Nanobody mutations against a Gemmatimonadota carrier domain

The site poses a problem of mixed chemistry. On this carrier domain-containing protein from Gemmatimonadota, a largely helical surface sets aromatic rings and small alanines beside charged side chains. A binder has to cover the nonpolar parts while leaving the charges either a partner or access to water.

Target sequence: MSPRSEDFEAGMVAWLNAHFASEGVVVGAETLLFDGGLINSIRVLELIAWTEDAIGMEIPDSRIRMDNFRTIRRIAQVFIEEGTDVAA

Starting nanobody: QVQLVESGGGSVQAGGSLRLSCAASGKISIFPLVGWFRQAPGKEREGVAALNTFGRRTYYADSVKGRFTVSLDNAKNTVYLQMNSLKPEDTALYYCAAALIPSPRLLEPGAYDYWGQGTQVTVSA

Backbone model:
């Protein structure tokens, strides 16, 4: 896991825990986001939008799959590890 | 929560260079947006440069493009603004800012949640 991927995970963990701070809900990098009603279908769109805006590019439709968004770690693997872009 | 502290401001003659630093109380690289803003007397706060950290893309106001460079040093947990070819028009209080919610409007102050207190840059003719 690259340092950039780890930082992306930490940023998304911080966002989800702060933004969806409903009583008793705490997520980590390996929490299954859609089991137990933690993230509903409307909030999947927020998860996608957050990821797109964080990486500064649109995610291709072919990569918008539930399997790719099941955990924060999986999101980082797919969109940060595999698709790292550098702008200086 | 993060606290941001700018440093490196000062007085310089036109054509000179300065490097601003922004130190953070927490790991700055976890924030998807980090940016530099400035406010001159009698003017609105404006975006100068921004970094989309996870996409590794930089954005600049037209007025500073080619002269300023924003960067992030993970080892030092510090964001820099290298300012070259400074002009009197660059005189302002410069702020570092960060956001936990990314935005395509990276140079808009409203996109940012955390702000430093600012460091003064004065460029004399």
């Amino acid at each position: 896991m690259s340092p950039r991927s780890e930082d992306f995970e930490a940023g998304m963990v911080a966002w989800l825990n702060a933004h969806f701070a409903s009583e008793g809900v705490v997520v980590g990098a390996e929490t299954l986001l859609f089991d137990g009603g933690l993230i509903n279908s409307i909030r999947v769109l927020e998860l996608i939008a957050w990821t797109e805006d964080a990486i500064g590019m649109e995610i291709p439709d072919s990569r918008i799959r539930m399997d790719n968004f099941r955990t924060i770690r999986r999101i980082a693997q797919v969109f940060i590890e595999e698709g790292t872009d550098v702008a200086a | 929560q993060v606290q941001l502290v700018e440093s490196g401001g000062g007085s310089v003659q036109a054509g000179g260079s300065l490097r601003l630093s922004c130190a953070a109380s927490g790991k700055i690289s976890i924030f998807p947006l980090v940016g530099w803003f400035r406010q001159a007397p009698g003017k609105e706060r404006e975006g100068v440069a921004a970094l989309n950290t996870f996409g590794r893309r930089t954005y600049y106001a037209d007025s500073v493009k080619g002269r300023f460079t924003v960067s992030l040093d993970n080892a030092k947990n510090t964001v820099y603004l290298q300012m070259n070819s400074l002009k009197p028009e660059d005189t302002a209080l410069y702020y570092c800012a960060a956001a936990l919610i990314p935005s395509p409007r990276l140079l808009e102050p409203g996109a940012y949640d955390y702000w430093g207190q600012g460091t003064q840059v004065t460029v004399s003719a």

Every structure and outcome here is computed, and none is measured. Numbering runs sequentially along each chain, without an antibody scheme. Mutations are always in the binder, and each trial is compared with the parent, the best design so far.

Trial 1 combines G55K in CDR2 with P102A in CDR3. G55 forms a backbone-to-backbone hydrogen bond with target A54, and P102 rests against target W50, D53 and A54. Against the target, the variant is predicted to perform far worse than the parent. It has no reliable placement, so its contacts cannot be read. Lysine may crowd the backbone pairing, or alanine may give up the proline's fit and rigidity.

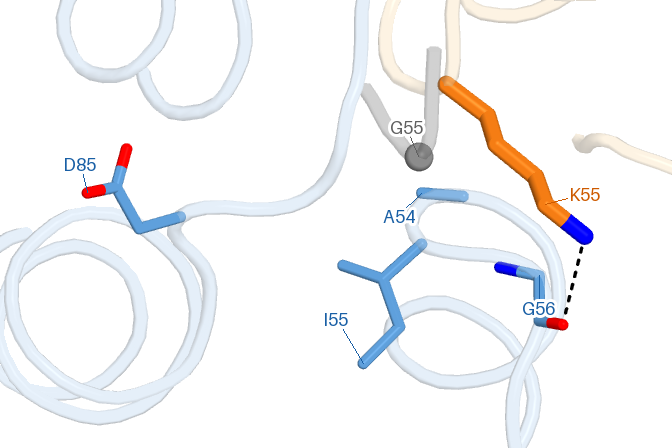
G55K near target A54, I55 and G56, with the old side chain gray, the new one orange and target residues blue. These views use one predicted model apiece and draw its polar contacts as dashes; a bond that most other predictions lack is treated as absent in the text.

Trial 2 is R57I. This CDR2 arginine only grazes target G56, M57 and A87. On assessment, the modelled binder underperforms the parent by a wide margin and finds no dependable position. Such light contacts do not explain the loss, though a branched, nonpolar residue could disturb the loop.

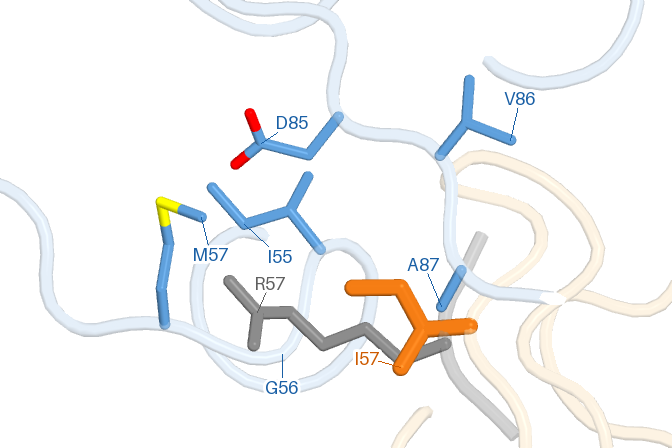
R57I laid onto the parent's pose, near target G56, M57 and A87.

Trial 3 is T53I, at a CDR2 position with no lasting target contact. In summary, the prediction is an improvement. The isoleucine also stays clear of the target, so any benefit is probably indirect, perhaps through better support of the loop carrying binder N52 and F54. T53I is carried forward.

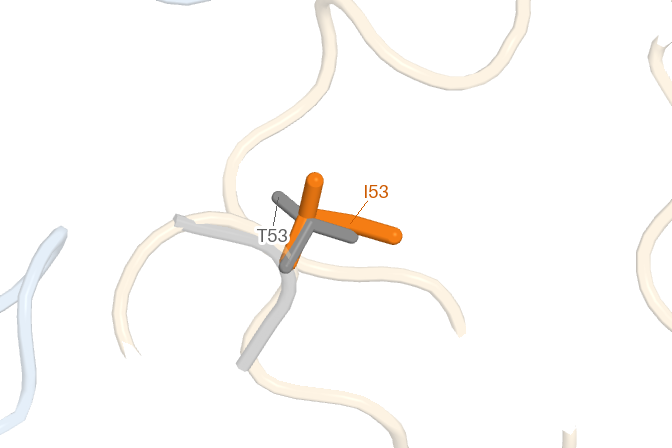
T53I, with no target residue close enough to be drawn.

Trial 4 pairs I53L with L100I. Binder I53 has no regular contact, while L100 in CDR3 lies against target A14 and hydrogen-bonds through its backbone to target W50. The computed outcome for engagement of the target is a loss. L53 brushes target R4, and I100 keeps the hydrogen bond while touching target G11, A14 and W15. The wider contact brings no net gain, so the shifted branch point may fit less well at either position. The parent stands.

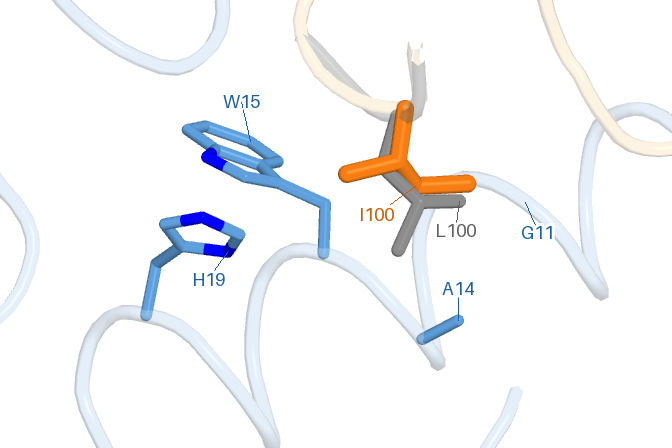
L100I near target G11, A14, W15 and H19.

Trial 5 makes P32A and F54Y. P32 in CDR1 sits against target W50 and A54. F54 in CDR2 covers target D7, F8 and A54, with a backbone hydrogen bond to target R4. So, the variant versus the parent: it is predicted to bind far more weakly. No trustworthy complex emerges. Losing the proline ring could loosen CDR1, and the tyrosine hydroxyl could be awkward to bury, but the two effects cannot be separated.

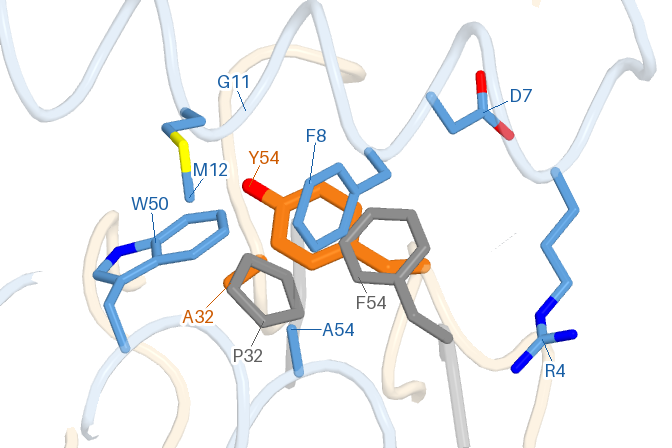
F54Y and P32A near target R4, D7, F8, W50 and A54.

Trial 6 joins S29A to I101V. S29 in CDR1 hydrogen-bonds to target D7, and I101 in CDR3 leans on target W15. The modelled interaction loses a great deal of strength against the parent, and the binder's placement becomes uncertain. Alanine has no hydroxyl to offer the aspartate, which is a plausible cause, although valine also shortens the reach toward the tryptophan.

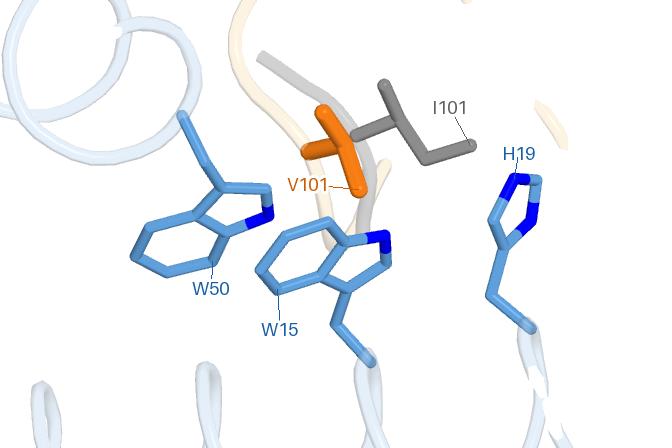
I101V laid onto the parent's pose, near target W15, H19 and W50.

Trial 7 is F54E alone, replacing the ring that spans target D7, F8 and A54. The variant is predicted to perform far worse against the target than the parent, with no reliable docking. Glutamate would put a negative charge beside target D7 and uncover nonpolar surface. The position appears to need a hydrophobic side chain.

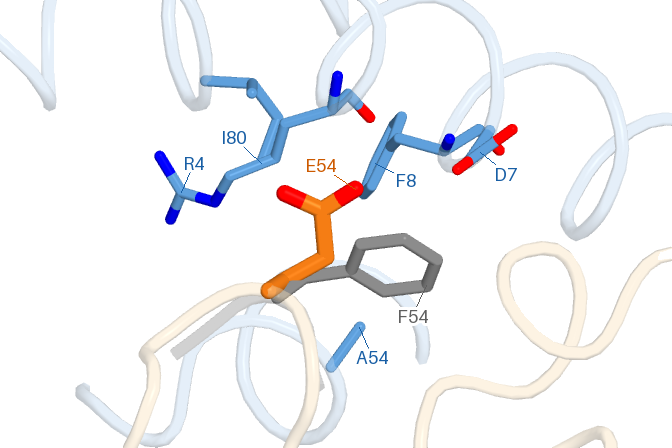
F54E laid onto the parent's pose, near target R4, D7, F8 and A54.

Trial 8 is S103L in CDR3, where the serine makes only glancing contact with target D53. As modelled, the binder falls far short of the parent and has no settled position. The old contact says little about why. Leucine may be too bulky or too nonpolar beside the aspartate, or it may reshape the loop.

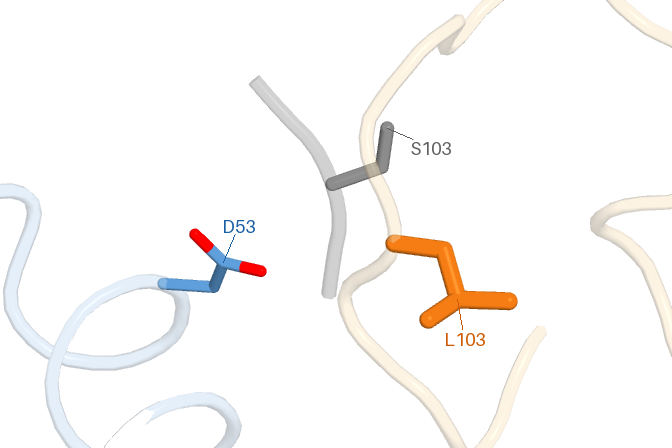
S103L beside target D53.

Trial 9 combines P32D and R56Y. P32 meets target W50 and A54, while R56 in CDR2 lies against target R4 despite their like charges. The prediction amounts to a major setback, with no credible arrangement of the complex. Any relief of repulsion is not enough. Aspartate against a nonpolar patch is a likely liability, though the tyrosine may also contribute.

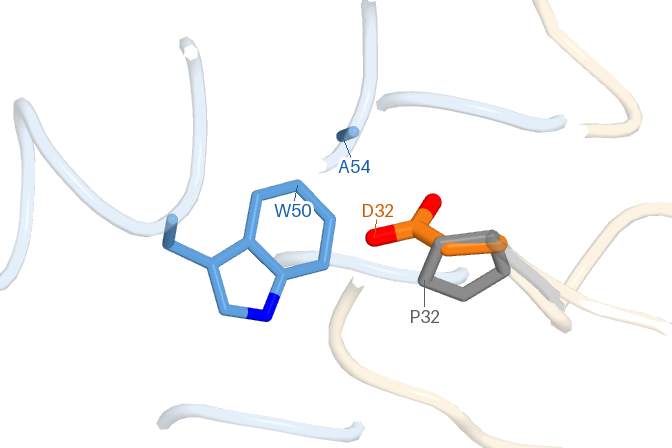
P32D laid onto the parent's pose, near target W50 and A54.

Trial 10 makes G55A and I101V. G55 pairs its backbone with that of target A54, and I101 contacts target W15. For engagement of the target, the predicted outcome is an improvement. A55 keeps the hydrogen bond and adds contact with target I55, while V101 only skims target W15, H19 and W50. The added methyl group may fill a small gap, although neither mutation is isolated. Valine is evidently acceptable here, which casts more suspicion on S29A in trial 6. Both mutations enter the parent.

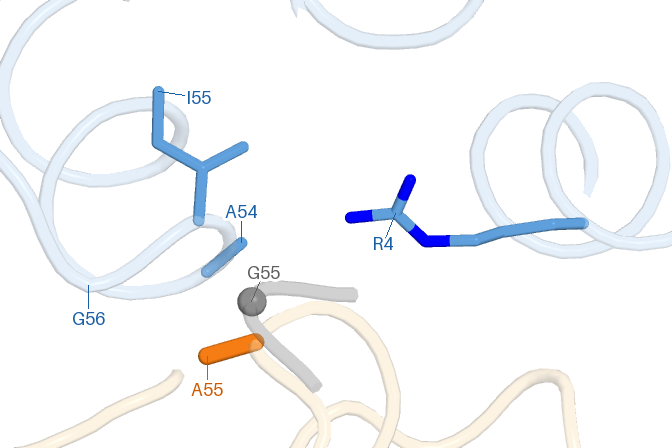
G55A near target R4, A54, I55 and G56.

Trial 11 pairs I30H with F54I. I30 in CDR1 lies against target D7 and A10, and F54 still covers target D7, F8 and A54. Set against the parent, the variant is expected to bind more weakly. H30 retains only target A10. I54 keeps the phenylalanine's contacts and reaches target W50, and binder N52 gains a hydrogen bond to the backbone of target A54. However, binder K27 loses its packing and salt bridge with target D7, and S29 loses its hydrogen bond there. Releasing that aspartate probably outweighs the gains, and the parent is kept.

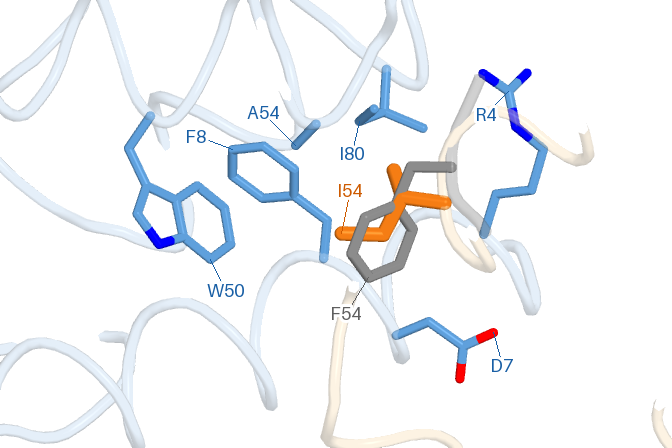
F54I near target R4, D7, F8, W50 and A54.

Trial 12 makes F31Y and V34L, two CDR1 positions without persistent target contact. The computed interaction gains strength over the parent. Neither new residue engages the target. Binder K27 stops packing against target D7, though their salt bridge remains, and binder R57 loses a hydrogen bond to the backbone of target G56. The contacts do not explain the gain, which might come from packing within the nanobody. Both mutations are carried forward.

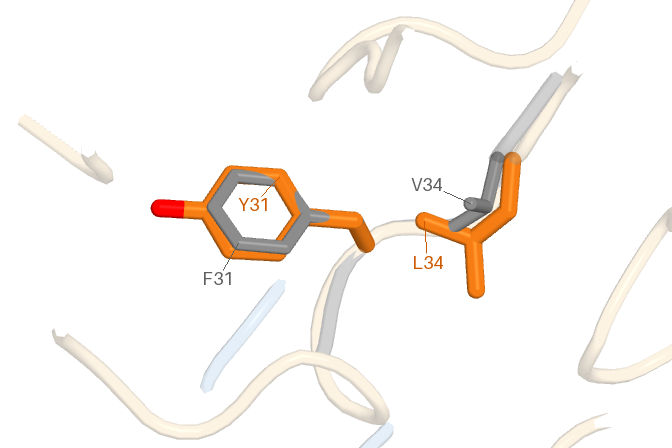
F31Y and V34L, with no target residue close enough to be drawn.

Trial 13 combines I30L and A55L. I30 now touches target D7, A10 and G11, and A55 sits against target I55 while hydrogen-bonding to target A54. In the prediction, the variant performs far worse than the parent and cannot be placed reliably. Leucine at 55 may be too large for so close a backbone approach, as lysine may have been in trial 1, but each came with a second mutation.

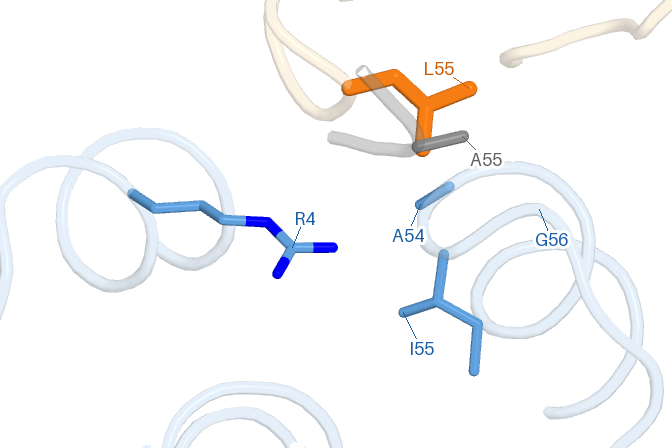
A55L near target R4, A54, I55 and G56.

Trial 14 makes I30E and P102R, replacing the isoleucine over target D7, A10 and G11 and the proline against target W50, D53 and A54. The modelled binder badly underperforms the parent, with no convincing bound position. Glutamate could repel target D7. Arginine might in principle pair with target D53, but it removes a compact ring from the tryptophan. Either change could be responsible.

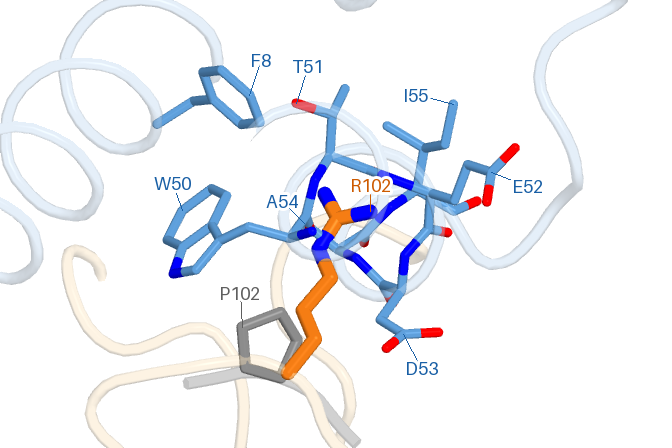
P102R laid onto the parent's pose, near target W50, D53 and A54.

Trial 15 pairs I30L with V101I. I30 spans target D7, A10 and G11, while V101 lightly touches target W15 and W50. Overall, the prediction is a setback. L30 keeps target A10 and G11 but loses D7, and I101 settles against target W15 and H19. The fuller CDR3 contact yields no net benefit, perhaps because leucine fits the helix less well. The milder loss also suggests that A55L added to the damage in trial 13.

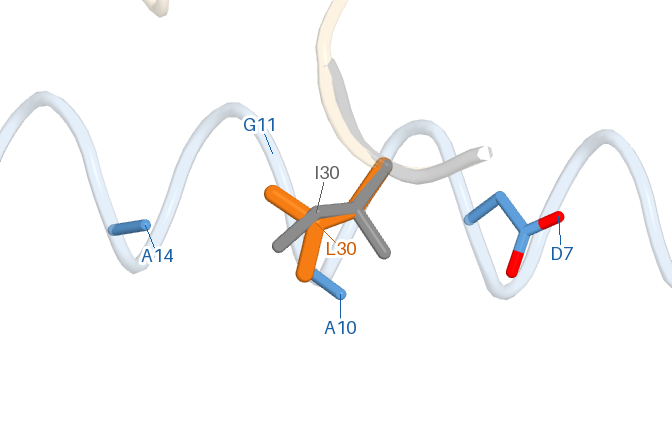
I30L near target D7, A10, G11 and A14.

Trial 16 makes I30V and A55G, trimming the side chains that meet target D7, A10 and G11 and target I55, respectively. The predicted outcome for engagement is a large loss. V30 reaches only target A10, and G55 holds no consistent contact, not even the backbone hydrogen bond. Glycine made that bond in earlier designs, so the loss may reflect shrinking both positions together.

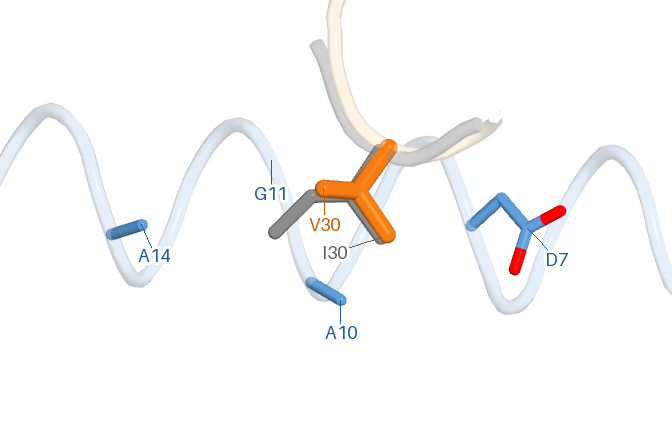
I30V near target D7, A10, G11 and A14.

The best design is the variant from trial 12, carrying F31Y, V34L, T53I, G55A and I101V. It is predicted to bind far better than the start, with a confidently modelled interface.

Final sequence: QVQLVESGGGSVQAGGSLRLSCAASGKISIYPLLGWFRQAPGKEREGVAALNIFARRTYYADSVKGRFTVSLDNAKNTVYLQMNSLKPEDTALYYCAAALVPSPRLLEPGAYDYWGQGTQVTVSA

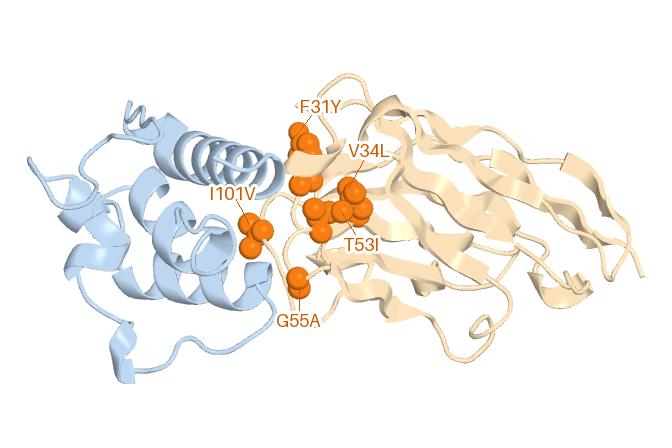
The final complex, with the target pale blue, the binder pale orange and side chains that differ from the start as orange spheres.

The predictions favor a binder that surrounds target D7, with a salt bridge from K27, a hydrogen bond from S29 and nonpolar cover from I30 and F54. Every variant replacing binder I30 or F54 fares worse, although only F54E is tested alone. Around target W50, they favor prolines at binder 32 and 102, with leucine at 100 bonding through its backbone and covering target A14 and W15. At the end of that target helix, binder N52 bonds to the backbone of target D53, and a small residue at binder 55, preferably alanine, pairs with target A54 and touches target I55.

Away from direct contact, the predictions favor isoleucine at binder 53 and the Y31 and L34 pair, while valine suffices at 101. They argue against acidic side chains near target D7, charged replacements for the prolines and bulk at binder 55. They also disfavor the branched hydrophobic replacements tried for binder R57 and S103, where light contact proves a poor guide to how freely a residue can change.